Biochemist: The target is a 2Fe-2S ferredoxin-type domain-containing protein from an unclassified Halobacteriovorax, possibly just one domain of it: MPTVSLVQVTENGELIDEETLSFEIEAGENLWVGLELAGHVLPSGCLAGSCGTCRINVLEGSDNLSKLSVIENDTVEHIKGSYKEAYGETWLEGKEIRLSCRAKVTGDVKIHILKK

The starting binder is a nanobody, numbered sequentially along its chain: QVQLVESGGGLVQAGDSLRLACAASGITFSDYVMGWFRQAPGKEREYIARISPTLGLTYYADSVKGRYTISRDNAKNTAYLQMNSLKPEDTANYYCAAASVFGFWDDEEYIDYWGQGTQVTVSS

Modelled complex:
Amino acid sequence: MPTVSLVQVTENGELIDEETLSFEIEAGENLWVGLELAGHVLPSGCLAGSCGTCRINVLEGSDNLSKLSVIENDTVEHIKGSYKEAYGETWLEGKEIRLSCRAKVTGDVKIHILKK
Amino acid sequence: QVQLVESGGGLVQAGDSLRLACAASGITFSDYVMGWFRQAPGKEREYIARISPTLGLTYYADSVKGRYTISRDNAKNTAYLQMNSLKPEDTANYYCAAASVFGFWDDEEYIDYWGQGTQVTVSS
């Protein structure tokens, strides 16, 4: 079973690696649904990938998530625009923003939650 | 079924201390950030304190710093709020909360589970 590592962040976005939570999710399961089944309820909004409330940053294992759909990609590009405006392009560099409600997990992945 | 059950509320006089407890069931307690909110009459619910599950990192709202101490006992699946030097302004319904994320407690959408609340009334 894939292991999802949920790394914690401070209000300022600094990683707290020692507080990382690990969950096993069925292979091919939707990431948001898999976390909910494990008892962890992320912000969900519409759950269709158009509202962007289930946003995450992928730290490791991006090849173990399903490819972005057109809907997810459009929403993610809008989200990136908002973060670039708020925090600048340097903050955005090195981040891989996904929507947990649109990503299926096929192997180990390490993520943290982004503030909407 | 997840339950967060607060206890220890009541009527006290200004200057008194009170300890609230939040007993959790239906979750893996050691996976959750635990914390407290309060809602005074006619006001919006406000975040007051949280504590991380592994390192015990604590954060407090400015309104309660120095007077309140949050703690947890993972073996008992219980979080605590020690409230000292209580003032009439501390009169509120106090809610236990559990979340999967340490940050962003200023937005209640990031809170996974809520208790039913316990009333604290501080008379002058």
């Amino acid at each position: 079973m894939p292991t999802v590592s949920l790394v914690q962040v401070t209000e300022n976005g600094e990683l707290i690696d020692e507080e990382t939570l690990s969950f096993e999710i069925e292979a091919g399961e939707n990431l948001w649904v898999g976390l909910e089944l494990a008892g962890h309820v992320l912000p969900s909004g519409c759950l269709a990938g158009s509202c962007g409330t289930c946003r995450i940053n992928v730290l490791e294992g991006s090849d173990n998530l399903s490819k972005l759909s057109v809907i997810e990609n459009d929403t993610v590009e809008h989200i990136k625009g908002s973060y670039k405006e708020a925090y600048g392009e340097t903050w955005l560099e090195g981040k891989e923003i996904r929507l947990s409600c649109r990503a299926k997990v096929t192997g180990d992945v390490k993520i943290h939650i982004l503030k909407k | 079924q997840v339950q967060l059950v607060e206890s220890g509320g009541g009527l006290v006089q200004a200057g008194d201390s009170l300890r609230l407890a939040c007993a959790a069931s239906g979750i893996t307690f050691s996976d959750y950030v635990m914390g407290w909110f309060r809602q005074a009459p006619g006001k919006e619910r406000e975040y007051i304190a949280r504590i991380s599950p592994t390192l015990g990192l604590t954060y407090y709202a400015d309104s309660v710093k120095g007077r309140y101490t949050i703690s947890r006992d993972n073996a008992k699946n219980t979080a605590y709020l020690q409230m000292n030097s209580l003032k009439p302004e501390d009169t509120a319904n106090y809610y236990c909360a559990a979340a999967s994320v340490f940050g962003f407690w200023d937005d209640e959408e990031y809170i996974d589970y809520w208790g039913q609340g316990t009333q604290v009334t501080v008379s002058s």

Where does it sit?

Structural biologist: Mostly against loops. Binder CDR3 runs along target Q8 to E11, H40 to P43, and the tail from I113 to K116. CDR2 faces target E11 and I16 to E19, while CDR1 meets L21, G39 and H40. Every structure and outcome here is a computed prediction, with no lab measurement behind it. Each mutant is compared with the parent, the best design so far.

Biochemist: In binder CDR3, S100 hydrogen-bonds to target H40, F102 rests on Q8 and I16, and both backbones bond to Q8. Does S100G/F102G reduce predicted binding?

Structural biologist: Yes, greatly. The binder has no reliable placement. Two glycines probably cost both contact and rigidity, though this mutant cannot separate their effects.

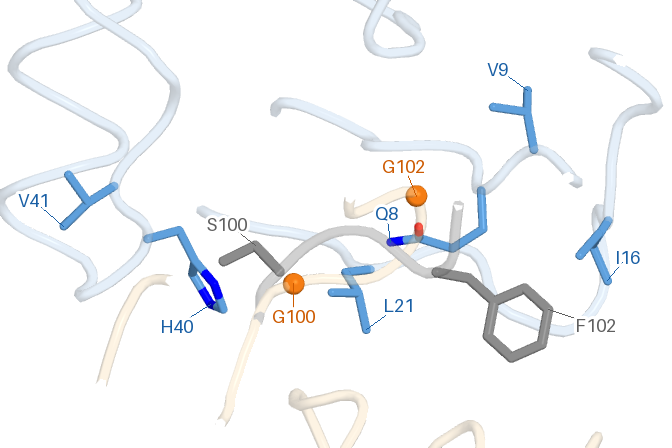
S100G/F102G overlaid on the parent's pose near target Q8, I16 and H40, with old side chains gray, new ones orange and target residues blue. Each close-up shows one of several predicted models, with close polar atoms joined by dashes; only those that persist from model to model count as bonds in the text.

Biochemist: CDR2's L57 touches target I16, and CDR3's D106 forms a salt bridge with K115 near the like-charged E11. Is predicted binding lower or higher after L57P/D106I?

Structural biologist: Much lower, with no dependable pose. Proline may distort CDR2, and isoleucine cannot pair with lysine; either could be responsible.

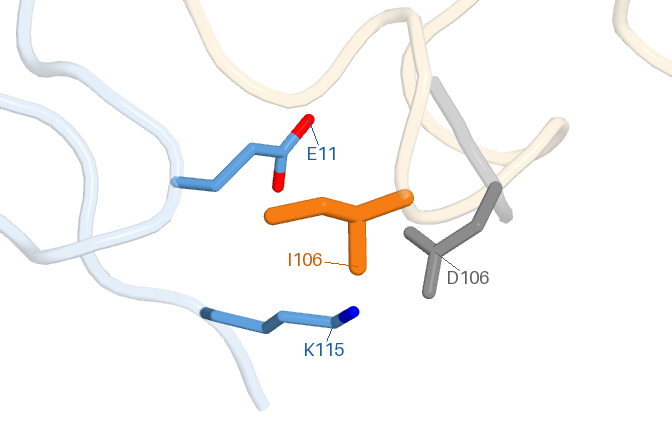
D106I overlaid on the parent's pose beside target E11 and K115.

Biochemist: CDR2's L55 lies against target E18 and E19, its backbone bonding to E19. Is L55I predicted to be favourable or unfavourable?

Structural biologist: Neither; it looks neutral. Isoleucine keeps those contacts, presumably because it is similar in size. The parent stays.

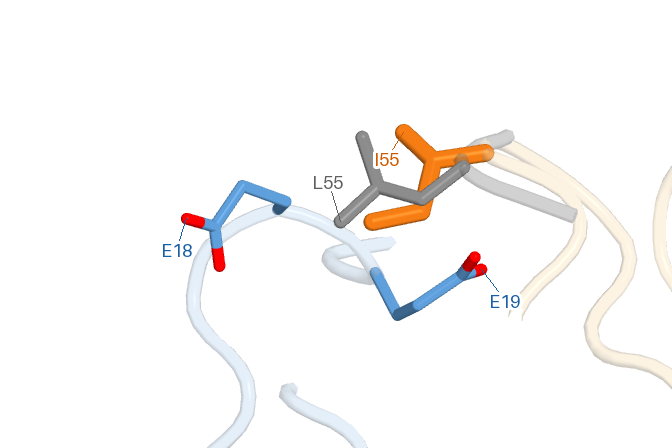
L55I beside target E18 and E19.

Biochemist: Back to S100, which bonds to target Q8 and H40. Does S100Y reduce modelled binding?

Structural biologist: Yes, plainly. The complex becomes uncertain. A tyrosine ring may be too large for the space serine occupies against H40.

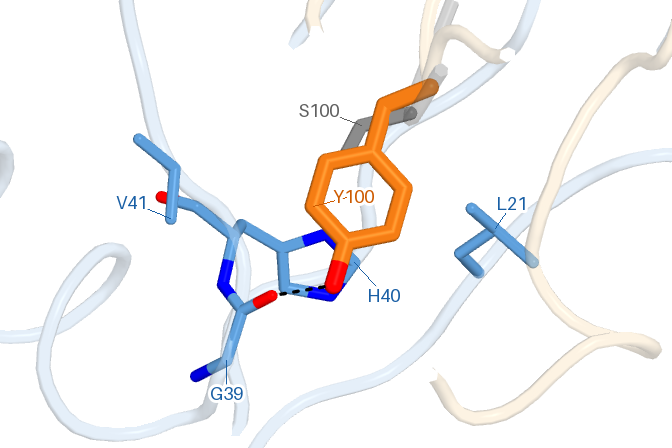
S100Y near target L21, H40 and V41.

Biochemist: Besides D106 and its bridge to target K115, CDR3 has Y110, which leans on P43 and bonds to the L114 and K116 backbones. Is expected binding lower or higher after D106P/Y110G?

Structural biologist: Far lower, and no clear arrangement emerges. Both side chains that hold the tail here are gone, and the loop's shape may change too, so I cannot single out either swap.

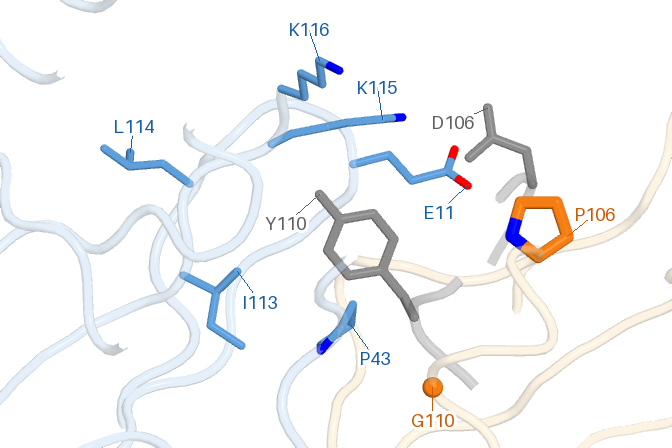
D106P/Y110G near target P43 and L114 to K116.

Biochemist: Take L55 again, against target E18 and E19. Is L55F favourable or unfavourable in the prediction?

Structural biologist: Strongly unfavourable; the binder's position is unresolved. Since isoleucine is tolerated, I infer that this spot accepts a compact aliphatic group but not a broad ring.

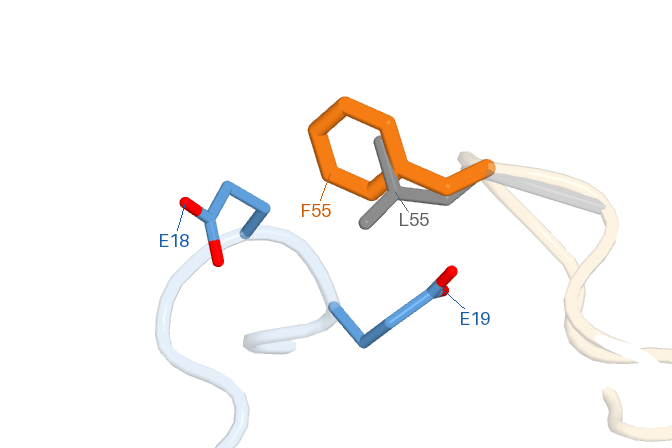
L55F overlaid on the parent's pose beside target E18 and E19.

Biochemist: CDR1's D31 touches target L21. Does D31N reduce computed binding?

Structural biologist: No, it holds, and the parent stays. Asparagine still touches L21, and binder T54 picks up packing against E19. The negative charge at 31 seems dispensable.

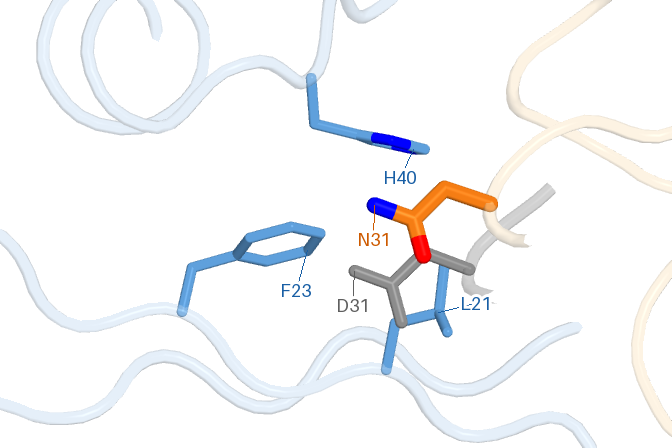
D31N near target L21, F23 and H40.

Biochemist: CDR3's Y113 hydrogen-bonds to the backbone of target G39. Is predicted binding lower or higher after Y113F?

Structural biologist: Neither; essentially the same. The bond goes with the hydroxyl, and the ring now rests on V41, perhaps compensating. We keep tyrosine.

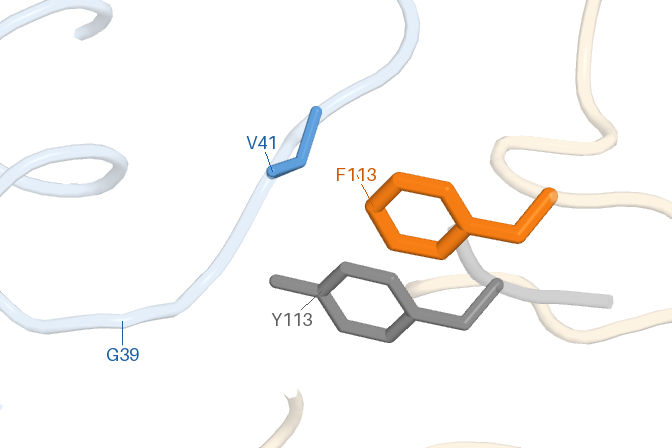
Y113F beside target G39 and V41.

Biochemist: Binder F102 covers target Q8 and I16. State whether F102G alone is predicted to be favourable or unfavourable.

Structural biologist: Very unfavourable, leaving no trustworthy pose. Glycine could still make the backbone bond to Q8, so lost ring packing or added flexibility is the likely cause. This swap could account for the S100G/F102G result by itself.

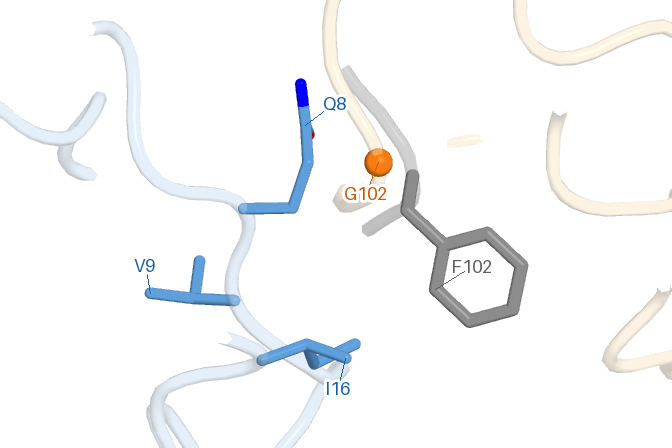
F102G overlaid on the parent's pose near target Q8, V9 and I16.

Biochemist: In CDR3, V101 contacts target I113 and D107 pairs with K116. Does V101F/D107Y reduce expected binding?

Structural biologist: Yes, sharply. The binder finds no settled position. Crowding at 101, the missing salt bridge, or both might explain it.

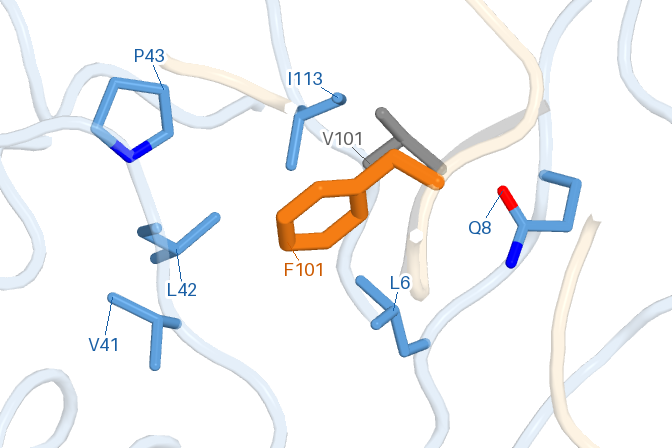
V101F among target L6, Q8, P43 and I113.

Biochemist: Binder D31 touches target L21, and CDR2's T54 bonds to E19 through both side chain and backbone. Is modelled binding lower or higher after D31F/T54I?

Structural biologist: Clearly higher, and this becomes the parent. F31 spreads across target L21, F23, G39 and H40. I54 keeps the backbone bond and packs against E19 and L21. Binder Y32 stops packing on H40, and L57 leaves I16. Covering the hydrophobic patch around L21 probably outweighs those losses and the threonine's hydroxyl bond, but the credit belongs to the pair.

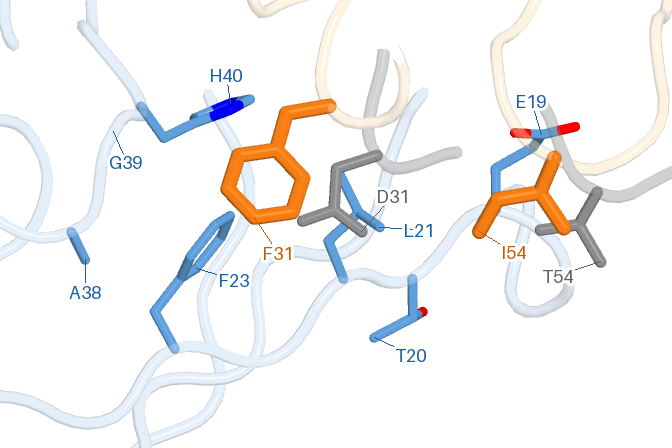
D31F/T54I near target E19, L21, F23 and H40.

Biochemist: CDR2's S52 sits against target E19 and hydrogen-bonds to it. Is S52Y predicted to be favourable or unfavourable?

Structural biologist: Heavily unfavourable. Tyrosine reaches Q8, I16 and E19, and the binder's G56 and L57 backbones gain bonds to E19. But serine's bond disappears, F31 leaves L21, Y32 loses a bond to the V41 backbone, and L55 stops packing on E19. The ring seems to push its neighbours out of place.

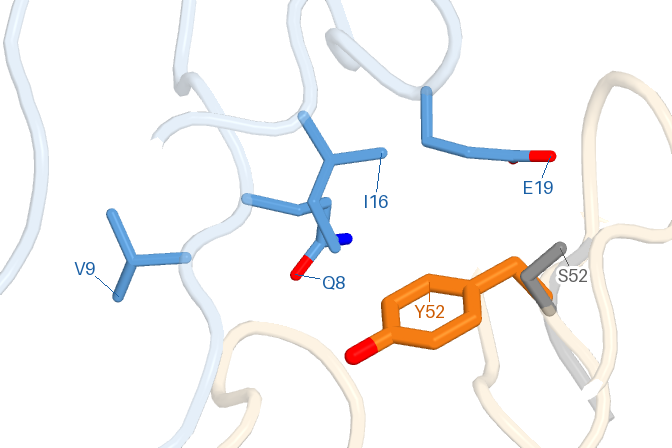
S52Y near target Q8, I16 and E19.

Biochemist: Binder F31 covers target L21, F23, G39 and H40, while D106 still pairs with K115. Does F31D/D106G reduce predicted binding?

Structural biologist: Yes, by a lot, with no credible pose. Aspartate at 31 is compatible with a confident fit in the starting design, so I suspect D106G contributes, although it is not isolated.

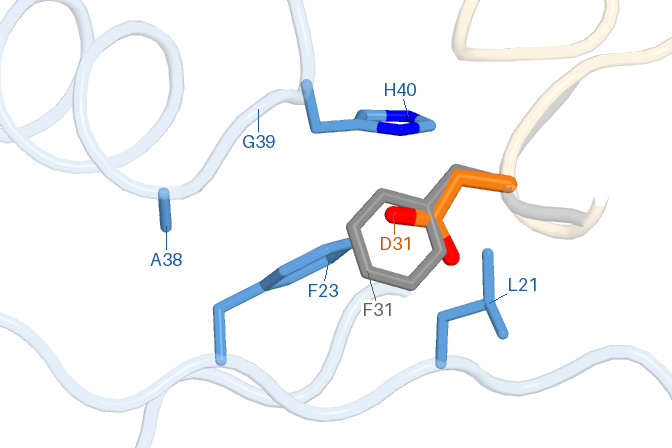
F31D overlaid on the parent's pose near target L21, F23 and H40.

Biochemist: CDR3's F104 nestles among target V9, E11 and I113 to K115, its backbone bonding to E11. Is computed binding lower or higher after F104Y?

Structural biologist: Distinctly higher, so it joins the parent. Tyrosine keeps those contacts, adds G13, and hydrogen-bonds to the I113 and K115 backbones. The hydroxyl probably satisfies exposed backbone groups without sacrificing the ring's fit.

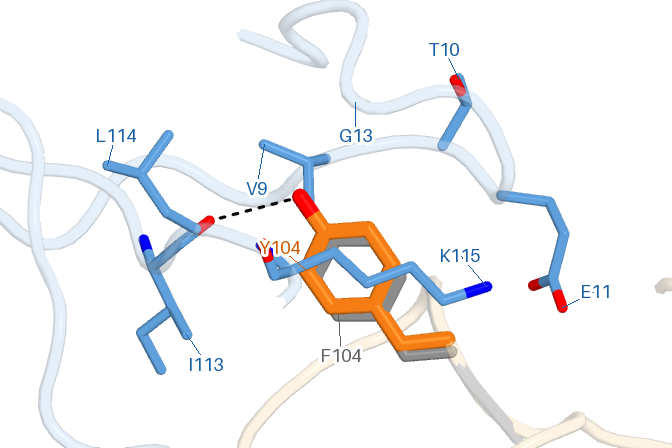
F104Y among target V9, G13, I113 and K115.

Biochemist: Binder V101 now touches target P43 and I113, and Y104 links the V9 stretch to the tail. Is V101Y/Y104W favourable or unfavourable for predicted binding?

Structural biologist: Markedly unfavourable. Y101 bonds to the I113 backbone but loses P43. W104 bonds to the E11 backbone, yet gives up G13, I113 and both bonds to the tail. Binder F31, Y32 and S100 also shed contacts along target H40 to L42. Two larger rings may overfill the site; their shares are unknown.

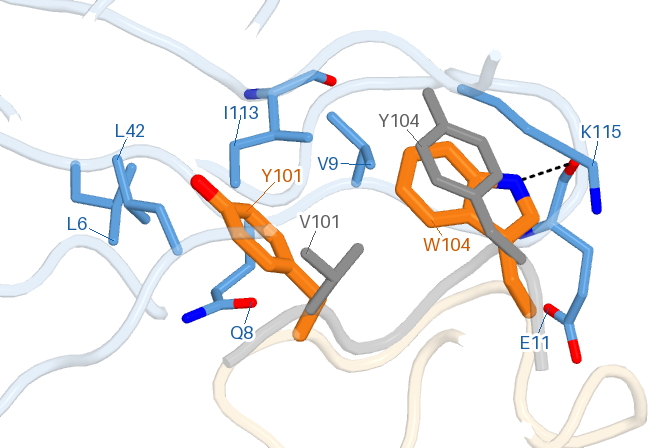
V101Y/Y104W near target V9, E11, I113 and K115.

Biochemist: Binder Y104 and Y110 both bond to the tail's backbone, and Y110 now lies against target P43, T53, I113 and K115. Does Y104N/Y110R reduce modelled binding?

Structural biologist: Yes, severely, and the docking is indeterminate. Both aromatic rings are lost, and arginine brings positive charge near K115 and K116. Either change might suffice.

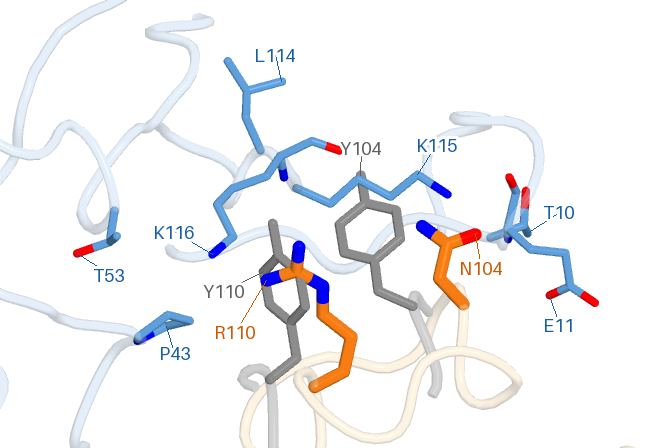
Y104N/Y110R near target E11, P43, K115 and K116.

Biochemist: And Y110 by itself, with that packing and its bonds to target L114 and K116: is expected binding lower or higher after Y110T?

Structural biologist: Much lower. Threonine makes no lasting contact with the target. Binder Y32 regains H40, but S100 loses V41 and L42, and Y104 loses G13. A hydroxyl on a short side chain apparently cannot replace tyrosine's reach and surface.

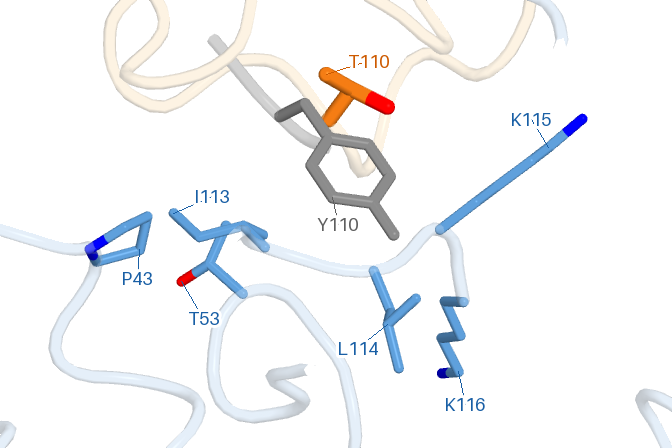
Y110T near target P43, T53 and I113 to K116.

Biochemist: Which design comes out best?

Structural biologist: D31F/T54I/F104Y, with a confidently modelled interface and predicted binding far better than the start: QVQLVESGGGLVQAGDSLRLACAASGITFSFYVMGWFRQAPGKEREYIARISPILGLTYYADSVKGRYTISRDNAKNTAYLQMNSLKPEDTANYYCAAASVFGYWDDEEYIDYWGQGTQVTVSS

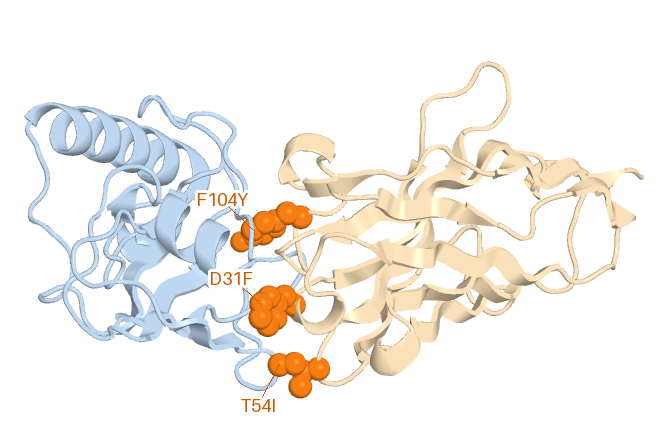
The final complex, with the target pale blue, the binder pale orange and side chains that differ from the start as orange spheres.

Biochemist: What does this target want from a binder?

Structural biologist: The predictions favour an interface carried by CDR3's aromatic residues: F102 against target I16, Y104 between V9 and the tail, and Y110 over P43, with both tyrosines bonding to the tail's backbone. Backbone bonds from binder 100 and 102 to 106 fasten the loop along target Q8 to E11. Hydrophobic F31 and I54, taken together, are favoured around target L21.

They also favour small serines at binder 52 and 100, and leucine or isoleucine at 55; avoid rings at all three, and avoid shrinking 102 or 110. Keeping V101 and the D106 bridge to target K115 is prudent, though those positions change only alongside others. Extra bulk seems to pay where it covers hydrophobic surface or reaches a backbone partner while leaving the main neighbouring contacts intact.